Side-chain replacements in a nanobody against a DUF3343 protein

The target was a DUF3343 domain-containing protein from Megasphaera.

Target sequence: MTERYGLILFPETREAMTAEKEGRAHGLSVRIVPTPGKLVASCGFSLRYDLTGEDELYQFLQHLSVRTDGWYHASRQGLRTDYERWK

Starting nanobody, numbered sequentially along the chain: QVQLQESGGGLVQAGGSLRLSCAASGQTSRINPMGWFRQAPGKEREFVALIDFRVDITYYADSVQGRFTISRDNAETTVYLQMNSLKPEDTAVYYCAADAPSQSNPATGELYWGQGTQVTVSS

Here is the predicted structure of the unmutated complex.
């Protein structure tokens, strides 16, 4: 069974916290997760989001001027997760 | 290069309190932030709380907001999680996490994890 979701990396933890707090207050389905070890990252905390709301979340974070270090689409099957950069 | 040791877990009645501690050792001068995750049987590890040492900001998952408090010892790299008004759904292994420079590539970050401490809340 393949699970698909979005993942946002951030340059620092403050950006990740702001994104989750403001996103959830706005009704978006987001949560902080550990940054996957396979991804090169400045910060060990990332934001997982539902792909169905991706465009709304992207516009929302741009409006808030939240800095990000990449947006990824994840595909998880069992213990294996593959990442593909979207933005 | 960073080791984390949790303590303070145990069995407690619903409505009770526990205080978890996480002591960091090794190359601790560049750790930031530290926090807690938890994992119940059959579930993914989920975020609980974070503290950023440089700006002294704390952040909590919605499910624990108002009941849990993360804090630190300013003299040592030790964080605490005060858990009040505990519920059976808080039952999990609690893991301390620390973000620090990666051992293999110091220009990147890496999460370091403790071994976990069991918290069991009986009804």

All structures and binding effects described here were inferred by computation, and none was measured.

1. The first mutant, P101K+Q103L, replaced two CDR3 residues that had no steady contact with the target. It was predicted to bind better than the starting design and became the parent sequence. Neither new residue made steady contact, so any benefit was probably indirect. Binder F47 gained packing against target M17, and binder A107 a backbone hydrogen bond to target S42, while binder Y59 lost target E20.

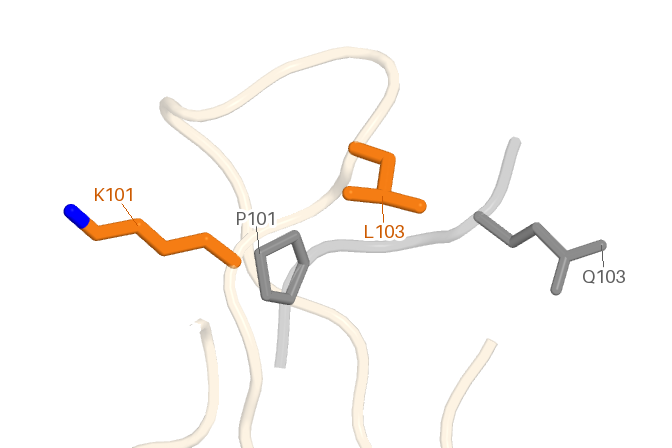
P101K+Q103L is shown with old side chains in gray and new ones in orange; target residues, blue in other close-ups, are too distant to appear. Here and below, any dashes link polar atoms that lie close in one sampled model; the text counts only contacts that most of the models share.

2. In P33V+A107S, the original CDR1 proline lay against target T13 and F45, and the CDR3 alanine bonded through its backbone to target S42. The pair was computed to be favorable and was carried forward. V33 touched only target F45, S107 kept the backbone bond, and binder D99 gained packing on that same ring. A better fit around target F45 may have been responsible.

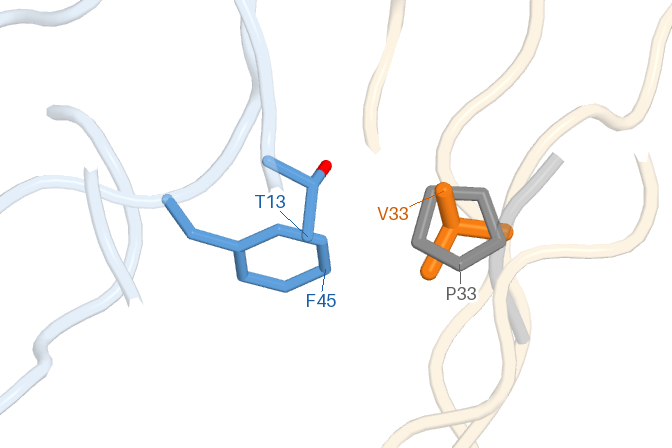
P33V is shown with target T13 and F45.

3. N32L+V33Q+K101F changed the valine resting on target F45 and two residues without steady contacts. This mutant was expected to be a much weaker binder, so the parent sequence stayed. Q33 left target F45 to pack against and hydrogen-bond with target T13, and binder T108 lost target A41. The polar contact may have been poor compensation for valine's nonpolar packing.

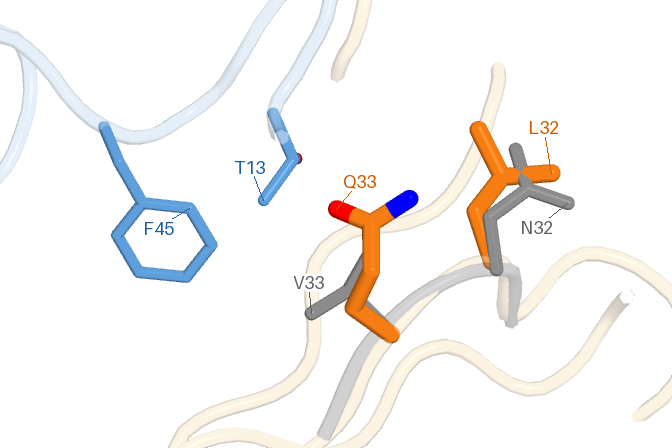
N32L+V33Q is shown with target T13 and F45.

4. V33Q+D99G+T108V altered the same valine and two CDR3 residues: D99, which hydrogen-bonded to the backbone of target G44 and touched F45, and T108, which touched target A41. Predicted binding was far worse. Q33 reached both target T13 and F45, and V108 met target V40, but G99 held nothing steadily. Losing the aspartate's bond was a plausible cost, though it was not tested alone.

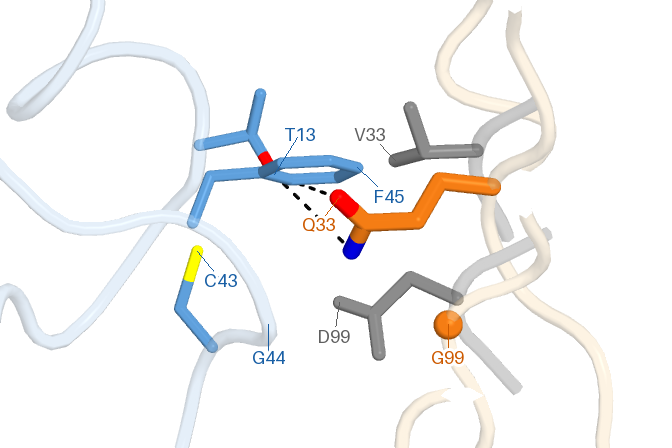
V33Q+D99G is shown with target T13, C43, G44 and F45.

5. I57S+D99Y replaced a CDR2 isoleucine with no steady contact and the aspartate at target G44 and F45. The combination was computed to be strongly unfavorable. Y99 lay along target S42 to G44 and bonded to the backbone of A41 and S42, while binder S107, T108 and G109 lost their contacts there. The large ring apparently competed with its own loop for this surface.

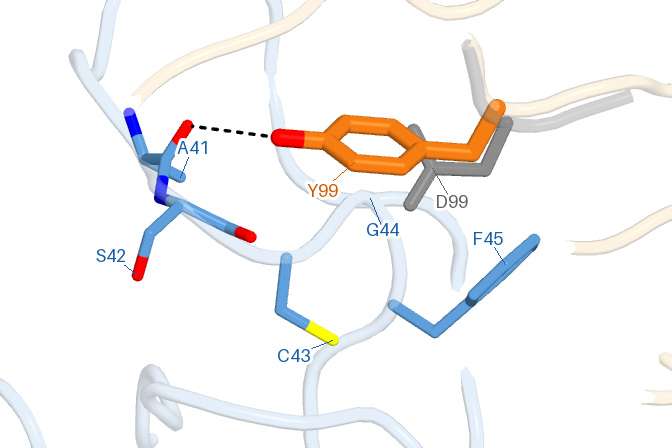
D99Y is shown beside target A41 through F45.

6. Before V33N+L50M, both residues touched target F45, and L50 in CDR2 also touched target M17. The mutant was predicted to bind much worse. N33 hydrogen-bonded to target T13, and M50 lay against target T13 and M17. Neither retained target F45, and binder D99 lost it too, suggesting that covering this aromatic ring mattered.

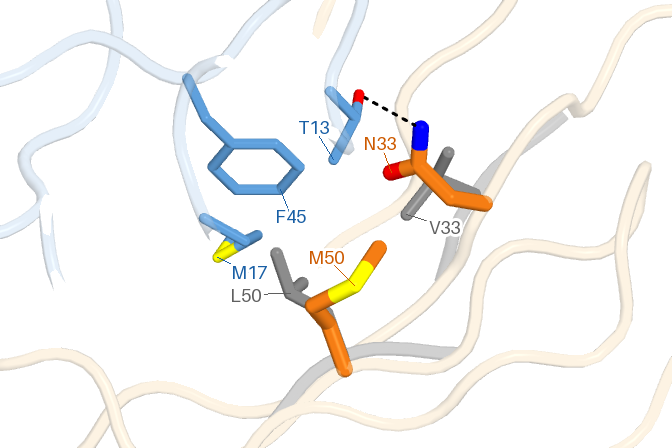
V33N+L50M is shown with target T13, M17 and F45.

7. Y59L+D99Q exchanged the CDR2 tyrosine on target T13 and M17 and the aspartate on target G44 and F45. A far weaker binder was expected. Yet L59 touched target M17, E20, K21 and I32, and Q99 kept the bond to target G44 while adding one to T13. Position 99 did lose target F45, and binder F47 lost target M17, but the contacts did not clearly explain so large a decline.

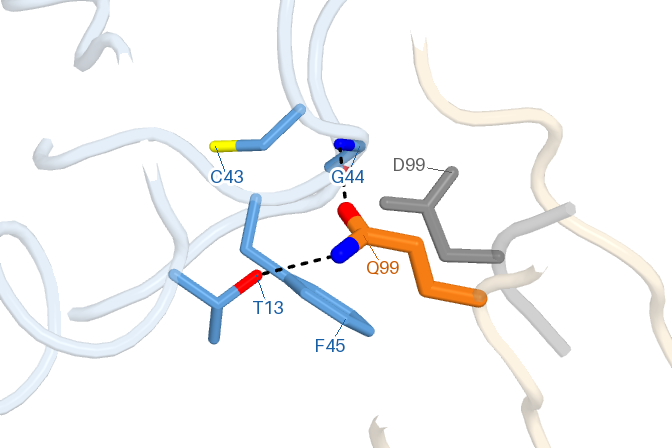
D99Q is shown with target T13, C43, G44 and F45.

8. L50Y+D52R+Y59F fell entirely within CDR2, where L50 touched target M17 and F45, D52 grazed target T13, and Y59 touched target T13 and M17. These replacements were computed to be highly unfavorable. No reliable binding arrangement emerged, so new contacts could not be assigned. The larger tyrosine and arginine may have crowded the target helix.

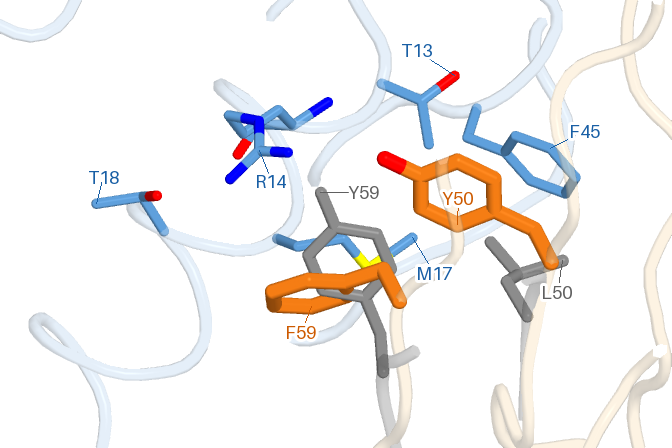
L50Y+Y59F is shown with target T13, R14, M17, T18 and F45.

9. T58P+A100P+T108P introduced three prolines; of the old residues, only T108 had a steady contact, with target A41. The mutant was expected to be a stronger binder and became the parent sequence. P108 rested on target V40, and binder K101 gained target A41, S42 and C43, although backbone bonds from binder S107 to target S42 and binder G109 to target A41 disappeared. P58 and P100 made no steady contact. Proline restricts backbone motion, so the replacements together may have favored a better-fitting loop shape.

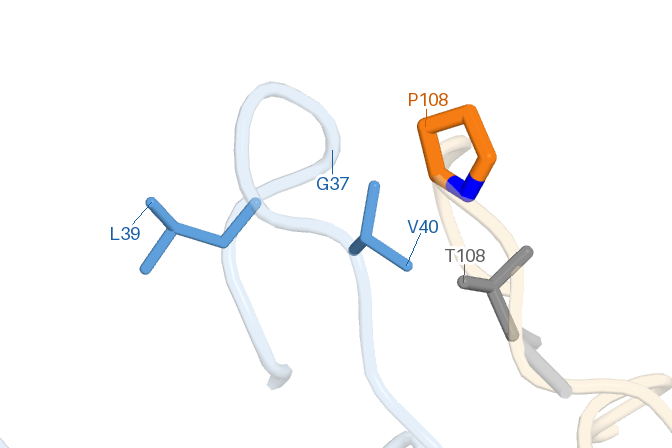
T108P is shown with target G37, L39 and V40, with the old binder laid onto the new pose.

10. P108E+L111F replaced the proline on target V40 and the CDR3 leucine against target P34, G44 and F45. Binding was predicted to be much worse. F111 kept the leucine's partners, but E108 only brushed target G37, and binder D99, K101 and L103 each lost some packing. A charge at a nonpolar contact, extra bulk at 111, or both may have unsettled CDR3.

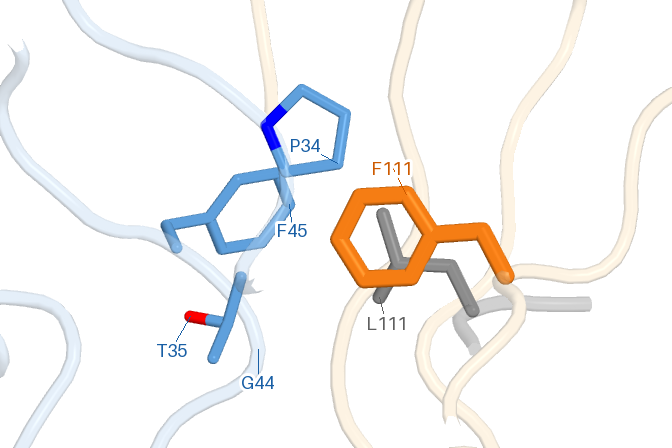
L111F is shown with target P34, T35, G44 and F45.

11. In L103V+P106Y+E110D, the old leucine touched target P11 and E12, the proline skimmed target V40 to S42, and the glutamate touched target G37 and bonded to its backbone. The mutant was predicted to bind about equally well and was not kept. Y106 packed along target V40 to S42 and hydrogen-bonded to target D69 and the V40 backbone. V103 retained only target E12, and D110 kept the bond but not the packing. Gains and losses may have cancelled.

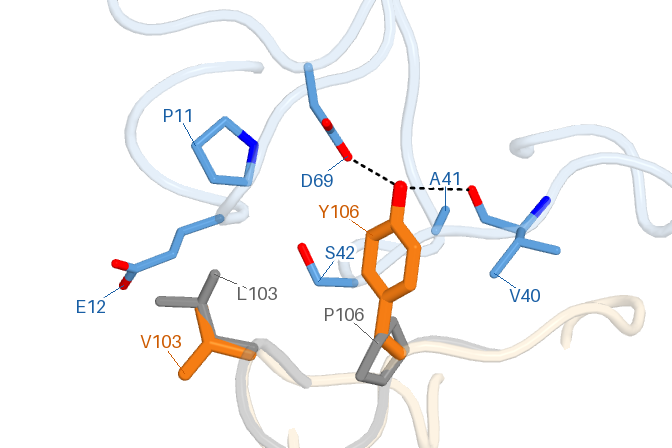
L103V+P106Y is shown with target P11, E12, V40, A41, S42 and D69.

12. D99W+P106L changed the aspartate at target G44 and F45 and the proline lightly touching target V40 to S42. The result was expected to be a far weaker binder. It could not be placed on the target with confidence. As with tyrosine earlier, a large ring probably did not suit position 99.

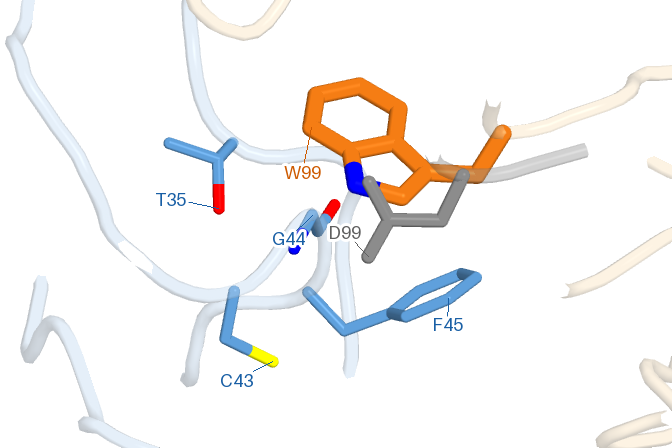
D99W is shown with target T35, C43, G44 and F45.

13. Y59F+G109H removed the hydroxyl from the tyrosine on target T13 and M17 and replaced a glycine whose backbone bonded to that of target G37. The pair was computed to be very unfavorable. F59 kept only target M17. H109 took over target A41, S42 and C43 while binder K101 lost them, so the added side chain seemed to displace an existing contact.

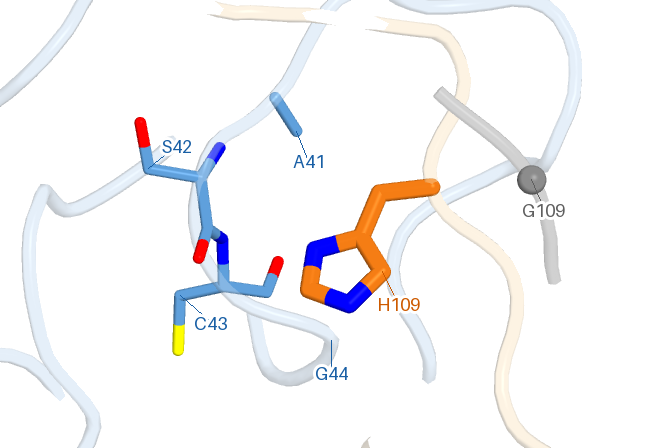
G109H is shown with target A41 through G44, with the old binder laid onto the new pose.

14. Before S107Y+E110L, the serine shared a backbone hydrogen bond with target A41, and the glutamate touched and bonded to target G37. The mutant was predicted to bind far worse. The nanobody shifted, Y107 had no steady contact, and binder K101 lost target A41 to C43. L110 still touched target G37, but a leucine side chain cannot hydrogen-bond, which may have loosened the loop.

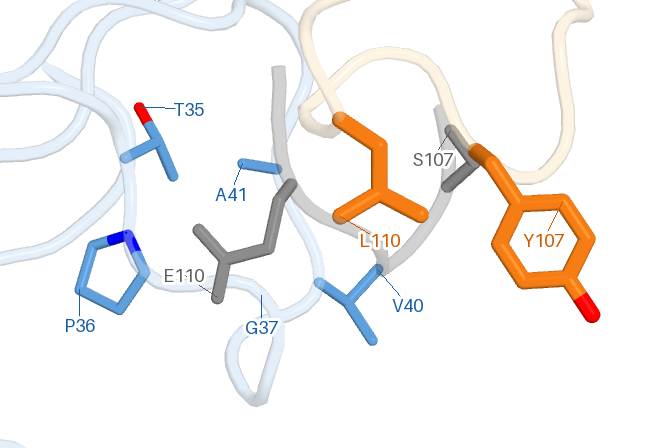
S107Y+E110L is shown with target T35, P36, G37, V40 and A41.

15. D99E+L111F enlarged two residues that both contacted target G44 and F45, with L111 also on target P34. A much weaker binder was predicted, and no dependable arrangement of the complex was found. Both replacements preserved general chemical character, suggesting that this shared site had little room to spare.

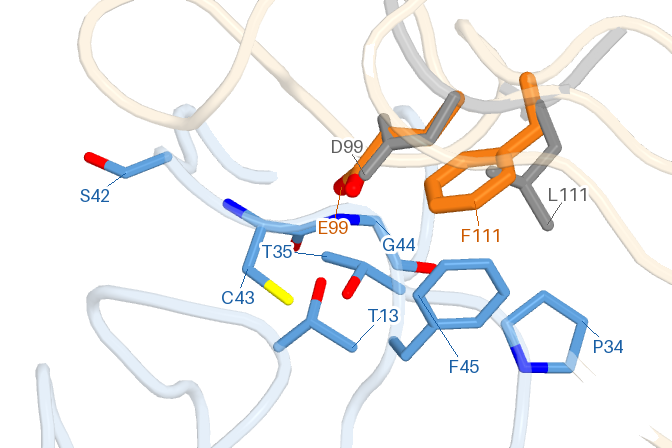
D99E+L111F is shown near target P34, G44 and F45, with the mutant laid onto the earlier design's pose.

16. S107F+L111I replaced the serine bonded to the backbone of target A41 and the leucine on target P34, G44 and F45. The change was computed to be roughly neutral, and the parent sequence stayed. F107 preserved the backbone bond, I111 kept target G44 and F45, and binder P106 gained packing on target S42. An aromatic residue could thus fit at 107, which cast more suspicion on E110L in mutant 14.

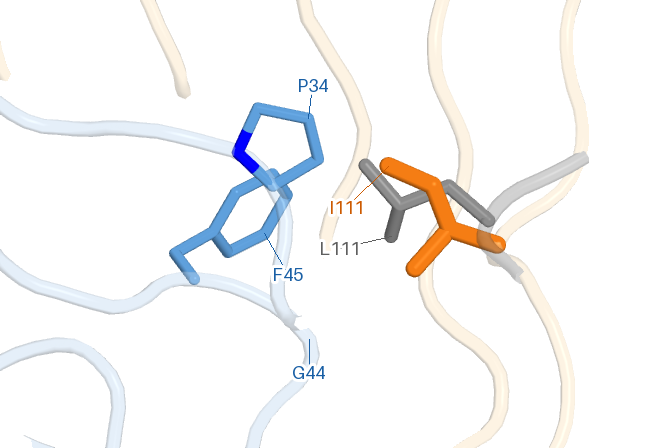
L111I is shown with target P34, G44 and F45.

17. D99G+L103D removed the side chain at target G44 and F45 and made the residue on target P11 and E12 acidic. This mutant was expected to be a far weaker binder. Neither new residue held a steady contact, the nanobody moved, and binder K101 lost target A41 to C43. Repulsion between binder D103 and target E12 may have compounded the lost hydrogen bond.

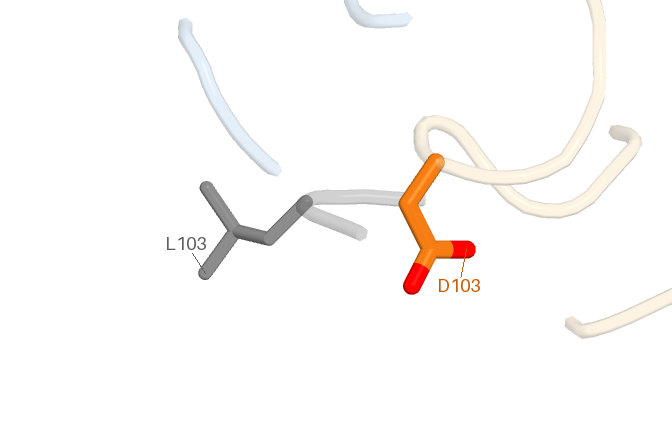
L103D is shown with the old binder laid onto the new pose and no target residue near enough to draw.

18. K101L+L111W replaced the lysine lying along target A41 to G44 and the leucine on target P34, G44 and F45. The replacements were computed to be strongly unfavorable. The modelled complex was too uncertain to give contacts. Tryptophan may have overfilled the site at 111, although losing the long lysine could also have contributed.

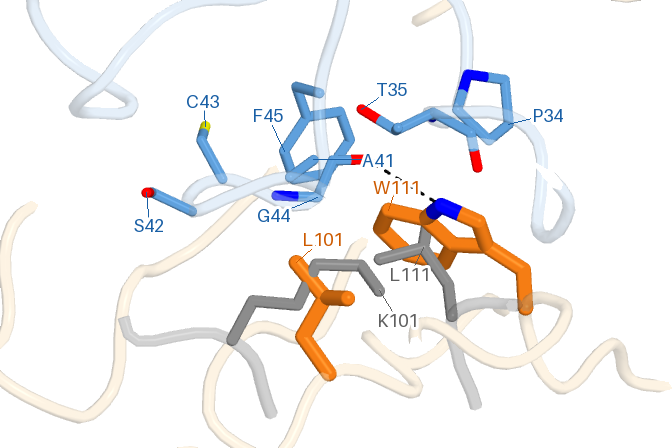
K101L+L111W is shown with target P34, T35 and A41 through F45.

The best design overall was mutant 9, which carried P33V+T58P+A100P+P101K+Q103L+A107S+T108P. It was predicted to bind far better than the starting nanobody, with a confidently modelled interface.

Its sequence: QVQLQESGGGLVQAGGSLRLSCAASGQTSRINVMGWFRQAPGKEREFVALIDFRVDIPYYADSVQGRFTISRDNAETTVYLQMNSLKPEDTAVYYCAADPKSLSNPSPGELYWGQGTQVTVSS

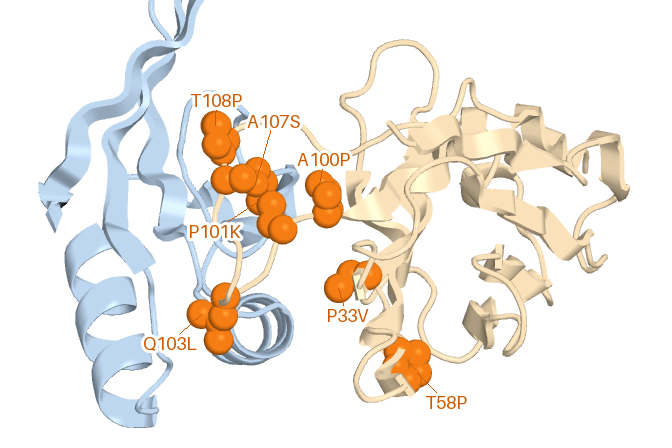
The whole final complex is shown with the target in pale blue, the binder in pale orange and side chains that differ from the start as orange spheres.

The predictions favored a binder that covered target M17, I32, P34 and F45 with nonpolar and aromatic side chains: binder V33, F37, F47, L50, Y59, L111 and W113. Binder E44 formed salt bridges with target R31 and R76, and binder D62 with target R24, though no framework position was varied. In CDR3, the favored pattern was a short aspartate at 99 bonding to the backbone of target G44, a long lysine at 101 along target A41 to G44, and an acidic residue at 110 bonding to target G37. Leucine or valine suited 103, proline 108, glycine 109, and leucine or isoleucine 111.

The predictions disfavored every mutant that replaced binder D99, L50 or Y59, as well as those with a polar amide at 33, an aromatic ring at 111, histidine at 109 or leucine at 110. Added contacts did not rescue mutants that displaced existing CDR3 contacts from target A41 to C43. Because replacements always came in groups, each of these single-position preferences remained an inference.